# Nanobody substitutions against the UPF0175 protein APE_0276a

The site on the archaeal UPF0175 protein APE_0276a posed a problem of mixed chemistry. Its largely helical surface placed a tryptophan and several leucines among acidic side chains and lysines, so a binder had to cover nonpolar patches while accommodating the charges beside them.

Target sequence: MAGIGSRRIVIEVPEGLRVPPGELEKRLRIELALRLYEKGIASLGQARKIAGLSKWDFLELLAREGIPLHYSEEELKEDLEVAKKLAEK

Starting nanobody (VHH): EVQLVESGGGLVRAGGSLRLSCAASLRSSGYSIGIMGWFRQDPGKEREFVAAILTFFDITSYPDSVKGRFTISKDNARNAVYLQMNNLKPEDTAVYYCAVLASSSDDGIDYLYWGQGTQVTVSS

The predicted pose of the binder on its target:
Amino acid sequence: MAGIGSRRIVIEVPEGLRVPPGELEKRLRIELALRLYEKGIASLGQARKIAGLSKWDFLELLAREGIPLHYSEEELKEDLEVAKKLAEK
Amino acid sequence: EVQLVESGGGLVRAGGSLRLSCAASLRSSGYSIGIMGWFRQDPGKEREFVAAILTFFDITSYPDSVKGRFTISKDNARNAVYLQMNNLKPEDTAVYYCAVLASSSDDGIDYLYWGQGTQVTVSS
Repeated sequence: MAGIGSRRIVIEVPEGLRVPPGELEKRLRIELALRLYEKGIASLGQARKIAGLSKWDFLELLAREGIPLHYSEEELKEDLEVAKKLAEK
Repeated sequence: EVQLVESGGGLVRAGGSLRLSCAASLRSSGYSIGIMGWFRQDPGKEREFVAAILTFFDITSYPDSVKGRFTISKDNARNAVYLQMNNLKPEDTAVYYCAVLASSSDDGIDYLYWGQGTQVTVSS
């Protein structure tokens, strides 16, 4: 088994997709992540990992794509307070 | 690396207003600023949360002690954050620190950066 909490799938795609050479996998990861997040199938953490982006880069991508964010005022405070506590150690 | 410069502190009478500014400069490419905010500190105490804003959305957070009186805002083009403080009270007297949570795309690790602090004094 490749790892706990991850799955590997193989999808065949037709030739001739309009994507620059060598960028197909990255493009598919981004598009999949955006769609799964938008539909509520993936959490923010799951989707950003599928995309291969940091949390903040994924948030910027969501904003650029006009996708509504599922992120609360409480999460905002908590993210900053956790960072403060870690920096103090 | 992110460097922060605060301004706008000073002495004001109770009931007055002040506006704090903080400009972030990025020392290298590849940094993403996620959260910008303000903390304040009384002598001998830990820094207290005052306000935060999420960089790419209009999501803000405030403690009850300042809600309705303080407003945080941002200017993403300038990497700047502002704190409008209205109806100031003597208990708002503190050193105010700008805070930025950012990550490098190289390692993806979040780092918390602080400004030098700016004194706000509210007299009776």

Residues are numbered sequentially along each chain, without an antibody numbering scheme. All structures and effects here came from a structural model and, though plausible, were not verified by experiment. Each candidate was made from the incumbent, the best design up to that point, and compared with it. Substitutions always refer to the binder.

## F57→G + L112→D

In CDR2, F57 lay against target L59, L62, A63 and L69. In CDR3, L112 rested on target A83 and K84. Relative to the incumbent, predicted binding deteriorated sharply.

The candidate had no reliable pose from which to read contacts. Aspartate may have suited the nonpolar contact with A83 poorly, but the pair did not separate the two effects.

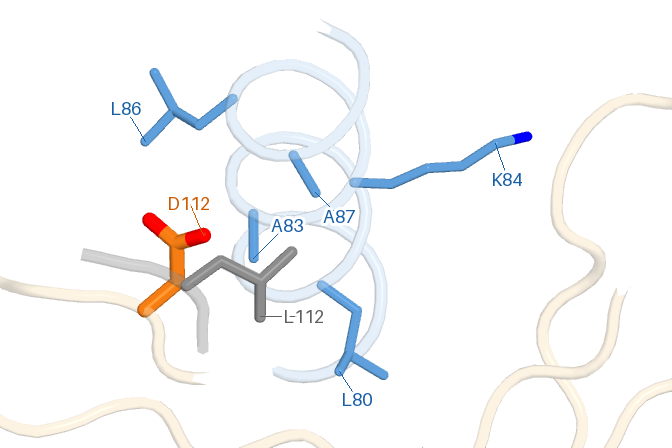
L112→D near target L80, A83, K84, L86 and A87, with the old side chain gray, the new one orange and target residues blue. The close-ups each come from a single predicted structure, whose polar contacts are dashed; some don't hold up in repeat predictions, and the text doesn't count them.

## L101→F + L112→P

Both positions were in CDR3, where L101 touched target W56 and A83, and L112 touched A83 and K84. This mutant's modelled binding was greatly diminished.

No dependable complex emerged. Phenylalanine could have crowded the space beside W56, while proline could have distorted the loop.

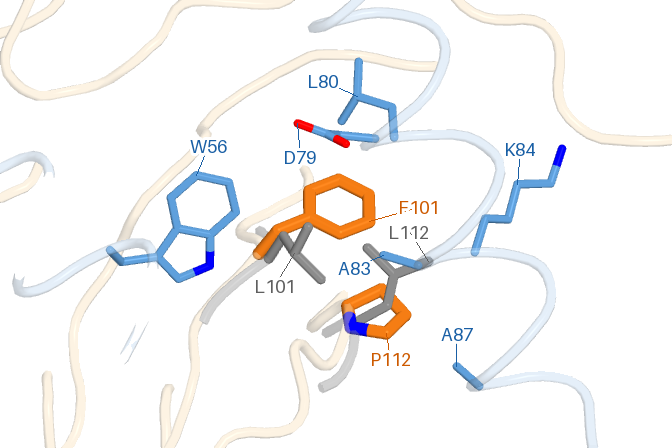
L101→F + L112→P with target W56, D79, L80, A83, K84 and A87.

## S61→D + D110→E

S61 in CDR2 hydrogen-bonded to the backbone of target E73 and touched E73 and L76. D110 in CDR3 lay against target W56 and hydrogen-bonded to it. The computed verdict was much reduced binding.

The pose was uncertain. A carboxylate at position 61 may have been repelled by E73, and the longer glutamate may have fitted badly against W56.

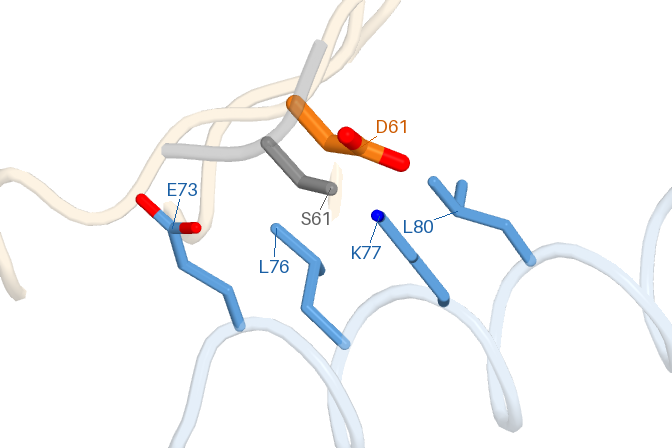
S61→D beside target E73, L76, K77 and L80.

## I59→V

The binder's I59, in CDR2, contacted target Y71 and E73. Given valine there, the binder was expected to bind about as well as before.

V59 touched target L76 instead, and binder S103 gained a hydrogen bond to target S54. The smaller branched side chain apparently traded contacts without a net benefit, and the starting design remained the incumbent.

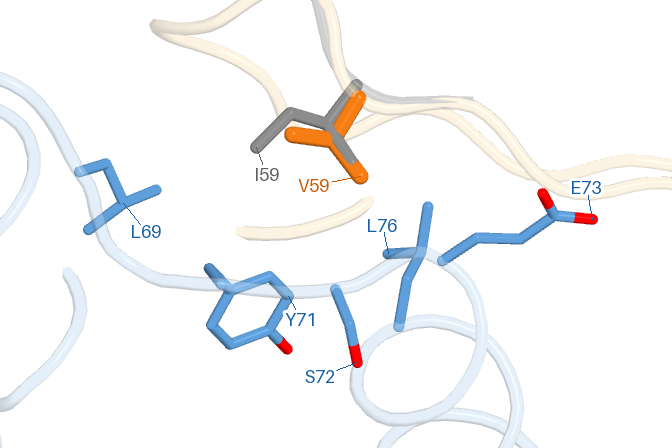
I59→V among target L69, Y71, S72, E73 and L76.

## L101→V + D110→S

L101 sat against target W56 and A83, while D110 both touched and hydrogen-bonded to W56. Against the incumbent, predicted binding improved, and both substitutions were carried forward.

V101 retained the leucine's partners, and S110 kept the hydrogen bond with less packing. Binder I35 gained target D79, F56 gained target L59, and S61 formed a new hydrogen bond to E73, although the I59–E73 and S61–L76 binder–target contacts lapsed. Smaller side chains may have let CDR3 settle around W56, and serine removed a charge facing an acid-rich surface. The pair did not show which mattered more.

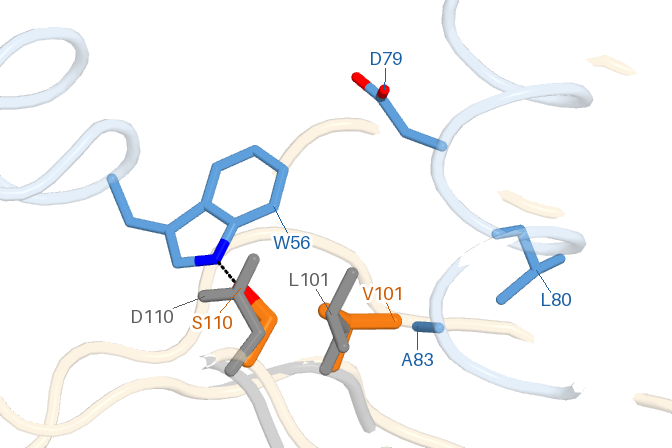
L101→V + D110→S with target W56, D79, L80 and A83.

## I59→V with V101 and S110 present

In this incumbent, binder I59 touched target Y71. The mutant's modelled binding was essentially preserved, and the incumbent stood.

V59 kept Y71 and added target L76. Once again, isoleucine and valine seemed nearly interchangeable here.

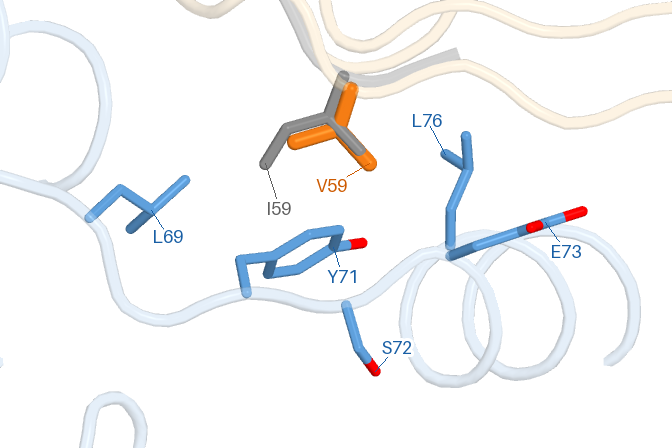
I59→V near target L69, Y71, S72, E73 and L76.

## I35→Y + L112→D

I35 in CDR1 nestled against target W56, L76 and D79, and L112 lay on A83 and K84. The predicted verdict was severely reduced binding.

The model could not place the binder reliably. Tyrosine may have been too large for the space between W56 and L76, and aspartate again removed a nonpolar contact. Either could have been responsible.

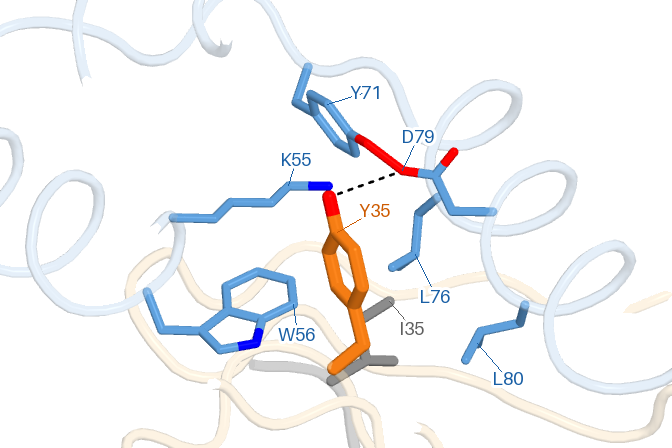
I35→Y with target K55, W56, Y71, L76, D79 and L80.

## I35→V

This candidate shortened the CDR1 isoleucine that contacted target W56, L76 and D79. With valine, the binder was expected to bind worse.

V35 kept W56 and L76 but exchanged D79 for L80, while the binder's framework residue F39 lost L80. Because the substitution stood alone, it suggested that isoleucine's extra carbon helped fill this central space.

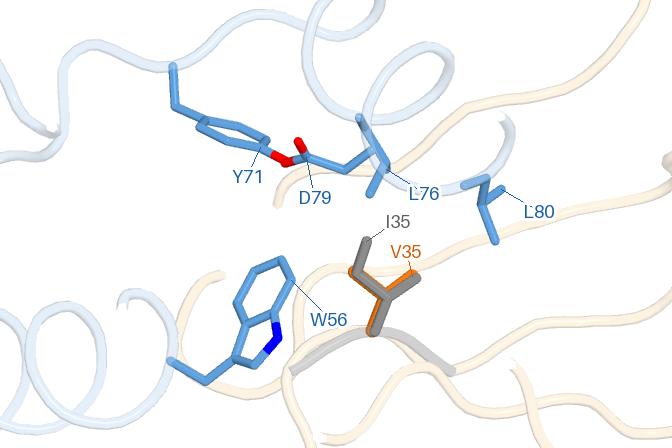
I35→V among target W56, Y71, L76, D79 and L80.

## S103→R + S104→G

In CDR3, S103 only grazed target S54 and W56, and S104 had no persistent partner. Compared with the incumbent, computed binding deteriorated greatly.

R103 lay against S54 and W56 and formed a salt bridge with target D57, while G104 stayed out of contact. Binder S61 gained target L76 but lost K77 and its hydrogen bond to E73. These contacts did not readily explain so large a decline, though glycine may have loosened the loop. A new salt bridge was no guarantee of a better design.

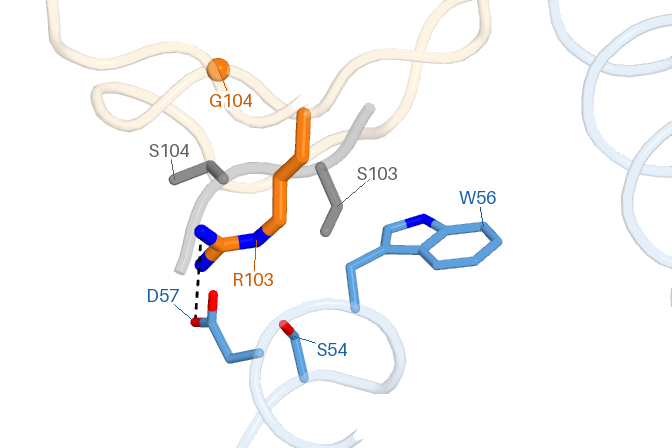
S103→R + S104→G near target S54, W56 and D57.

## G34→M + G108→N

G34 in CDR1 brushed target W56, and G108 in CDR3 made no lasting contact. The mutant's predicted binding was diminished.

M34 reached W56 and N108 reached target S54, while binder K67 gained a salt bridge with E73. However, binder L54 lost target L59. S61 also shifted its hydrogen bond to the backbone of E73 and traded K77 for L76. The added bulk may have displaced the binder, or the loops may have needed glycine's backbone freedom.

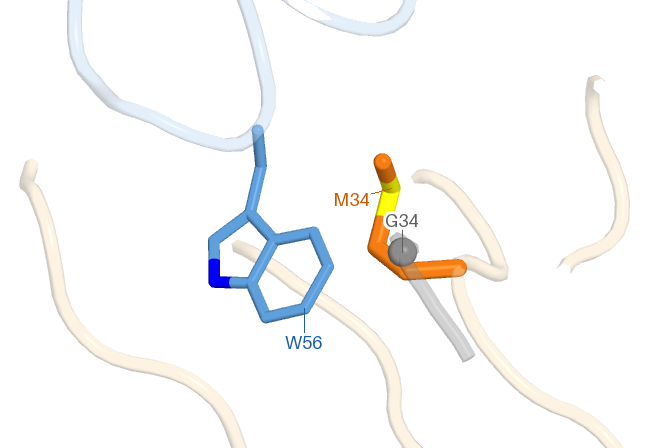
G34→M beside target W56.

## F57→G

The CDR2 ring of F57 covered target L59, L62, A63 and L69. The computed verdict on removing it was improved binding, and G57 entered the incumbent.

Glycine made no steady contact itself. Instead, binder I59 gained target E73 and L76, and L112 formed a backbone-to-backbone hydrogen bond with A83. Losing the ring, or gaining flexibility, probably let the rest of the binder seat better. In hindsight, L112→D was the likelier liability in the first candidate, although the background had since changed.

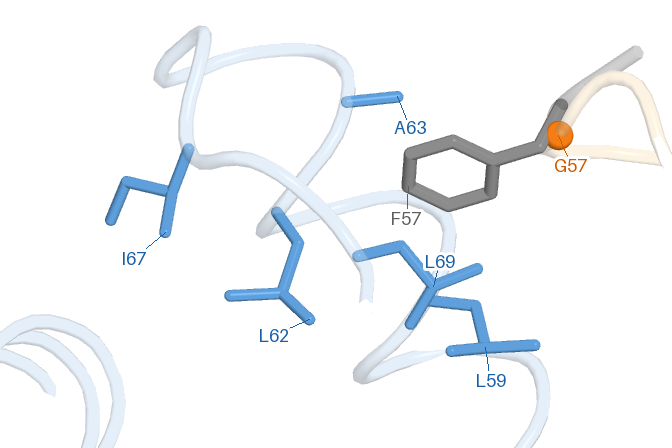
F57→G near target L59, L62, A63, I67 and L69.

## L54→F + V101→I

L54 in CDR2 contacted target L59, Y71 and L76, and V101 contacted W56, L80 and A83. With both enlarged, the binder was expected to bind far worse.

F54 gained W56 and L69 but left L76, while I101 kept the valine's partners. Binder F56 gained W56 and L112 gained A87, but L112 lost its backbone hydrogen bond and Y111 lost target L86. Extra volume at one or both positions may have pushed CDR3 off its seat on the helix.

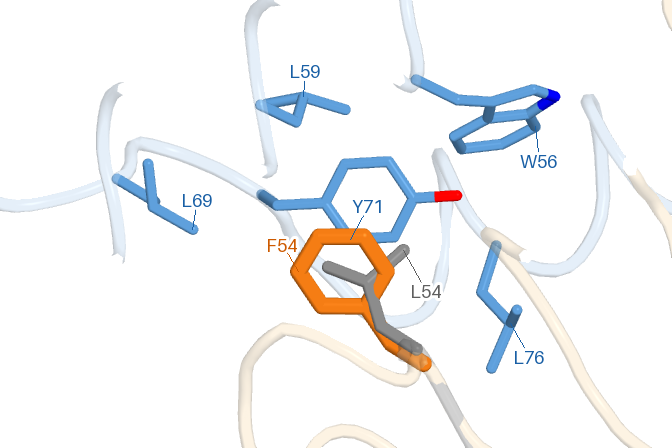
L54→F with target W56, L59, L69, Y71 and L76.

## L54→F + F56→Y

Binder L54 touched target L59, Y71 and L76, and its CDR2 neighbor F56 touched L59, E60 and A63. Relative to the incumbent, modelled binding deteriorated steeply.

F54 again gained L69 and lost L76. Y56 kept E60 but exchanged L59 and A63 for target W56. The shared loss of L76 suggested that a ring fitted position 54 poorly, though neither candidate isolated it.

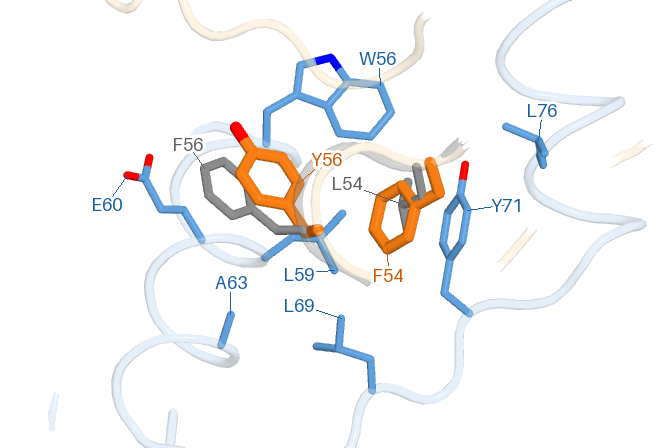
L54→F + F56→Y among target W56, L59, E60, A63, L69, Y71 and L76.

## S32→I + S61→E

S32 in CDR1 hydrogen-bonded to target D57. S61 did the same with E73 and also touched K77. The mutant's predicted binding was drastically diminished.

No trustworthy pose was found. Isoleucine could not replace the hydroxyl that served D57, and glutamate would have set a like charge beside E73, so both were plausible causes.

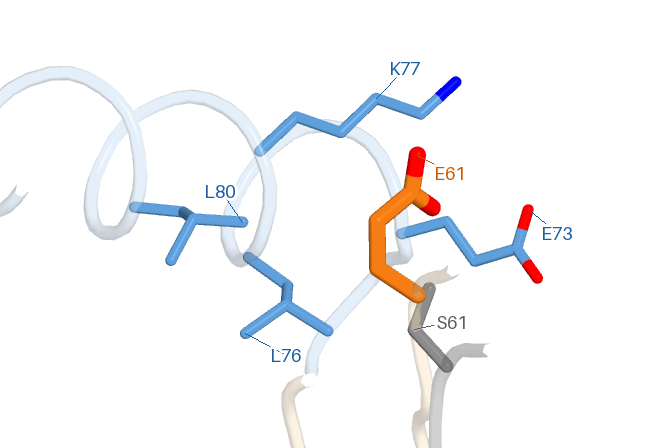
S61→E beside target E73, L76, K77 and L80.

## G34→F + I35→Y

In CDR1, G34 lay at the fringe of target W56, and I35 contacted W56, L76 and D79. The modelled verdict was greatly reduced binding.

The binder's placement was unresolved. Adjacent aromatic rings probably overfilled the space around W56, consistent with the earlier candidates that enlarged either position.

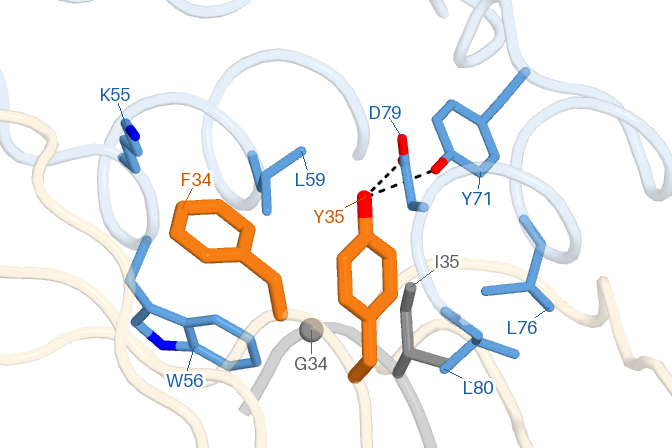
G34→F + I35→Y with target K55, W56, L59, Y71, L76, D79 and L80.

## I59→D + L112→S

Binder I59 lay against target Y71, E73 and L76. L112 touched A83 and K84 and made its backbone hydrogen bond to A83. Given these polar replacements, the binder was expected to bind much worse.

There was no credible pose to inspect. Both substitutions removed hydrophobic packing, and aspartate may also have been repelled by E73.

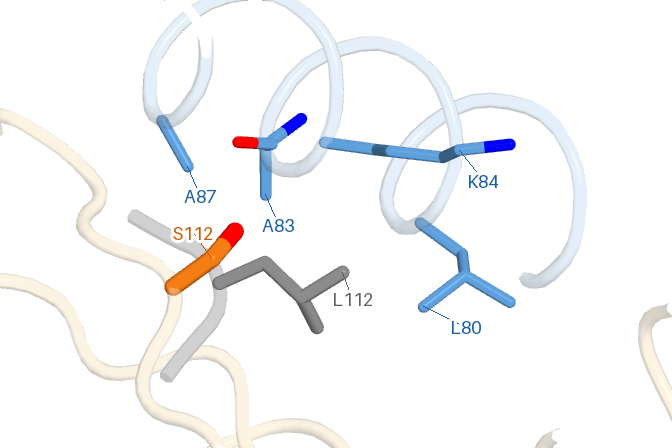
L112→S, with the variant laid onto the earlier design's pose, near target L80, A83, K84 and A87.

## L54→I + S110→P

Binder L54 contacted target L59, Y71 and L76, and S110 hydrogen-bonded to W56. Against the incumbent, predicted binding deteriorated.

I54 lost target L59, and P110 touched A83 and L86 without the hydrogen bond. Binder S103 took up hydrogen bonding to W56, and F56 gained W56 and Y71. However, binder I59 lost Y71 and L76, and V101 lost L80. Either isoleucine's different branching or proline's rigidity could have disturbed the central packing.

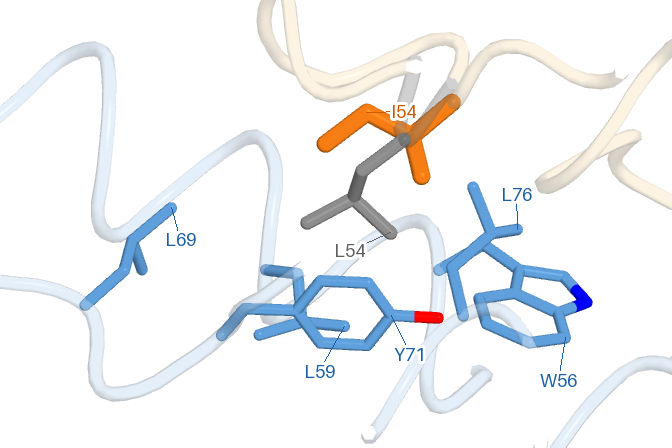
L54→I among target W56, L59, L69, Y71 and L76.

## F56→H + I59→V

In CDR2, F56 rested on target L59, E60 and A63, and I59 on Y71, E73 and L76. The mutant's computed binding was enhanced, and both substitutions were kept.

H56 retained L59 and E60 but left A63, while V59 kept all the isoleucine's partners. A smaller, polar ring may have suited the edge of acidic E60 better. The earlier neutrality of I59→V pointed toward histidine, but F56→H was not tested alone.

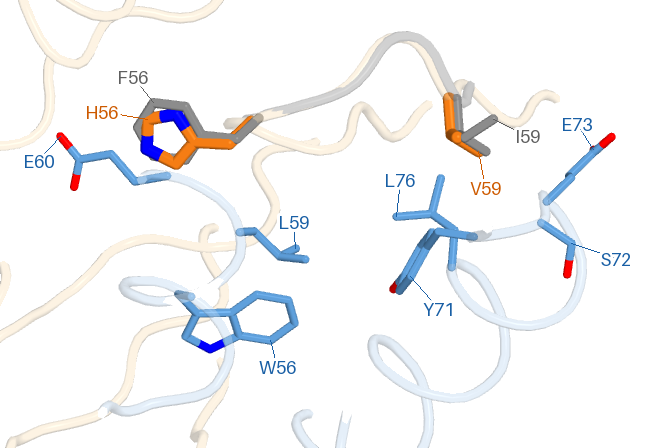
F56→H + I59→V with target W56, L59, E60, Y71, S72, E73 and L76.

## V101→L

V101 contacted target W56, L80 and A83, and this substitution restored the starting residue. The predicted verdict was reduced binding.

L101 touched D79 in place of L80. Binder I35 lost D79, and S32 left W56 and hydrogen-bonded to target S54 instead of D57. The longer side chain appeared to intrude on CDR1's contacts, which supported valine at this position in its own right.

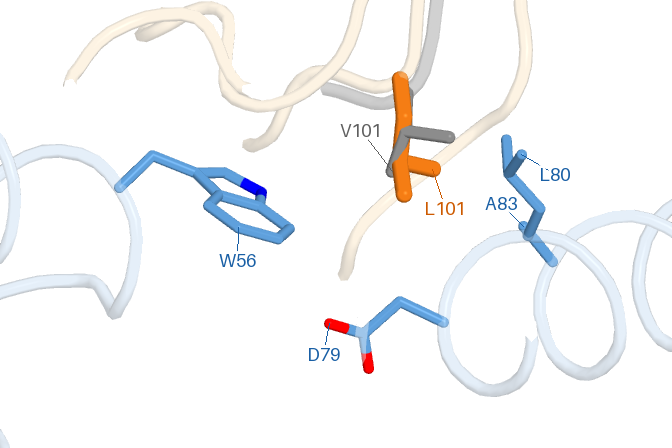
V101→L among target W56, D79, L80 and A83.

## The resulting design and the target's preferences

The best design carried F56→H + F57→G + I59→V + L101→V + D110→S. It was predicted to bind far better than the start, with a confidently modelled interface.

Final sequence: EVQLVESGGGLVRAGGSLRLSCAASLRSSGYSIGIMGWFRQDPGKEREFVAAILTHGDVTSYPDSVKGRFTISKDNARNAVYLQMNNLKPEDTAVYYCAVVASSSDDGISYLYWGQGTQVTVSS

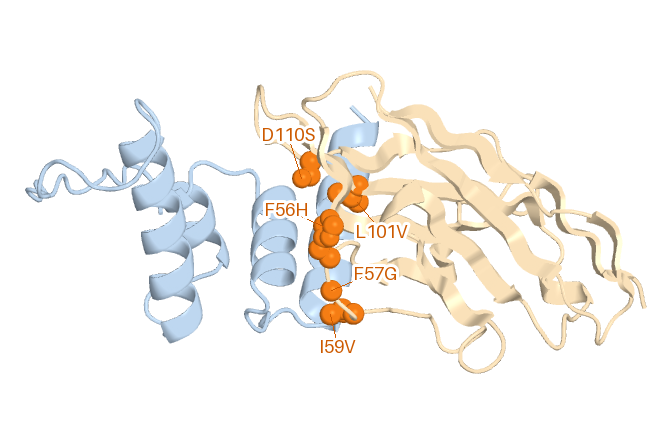
The whole final complex, with the target pale blue, the binder pale orange and side chains that differ from the start as orange spheres.

The predictions favored closely fitted aliphatic side chains over the target's nonpolar center. Binder I35 and V101 surrounded target W56 and L80, L54 spanned target L59, Y71 and L76, and either valine or isoleucine served at binder position 59. Binder F39, F49 and A52 also covered L76 or L80 but were never varied. Further along the helix, binder Y111 lay on L86, and L112 packed against A83 and K84 with a backbone hydrogen bond to A83.

At the polar margins, the predictions favored small hydrogen-bonding residues: binder S32 for target D57, S61 for E73 and S110 for W56. They also favored glycine at binder position 57 and, less certainly, histidine at 56 beside target E60.

The computed results argued against shrinking binder I35 or lengthening V101. On the weaker evidence of paired substitutions, they also disfavored bulk at binder positions 34, 35 and 54, acids at 59 and 61 near target E73, and polar residues or proline at 112. Overall, the predictions favored side chains that let the whole interface settle over those that simply added contacts.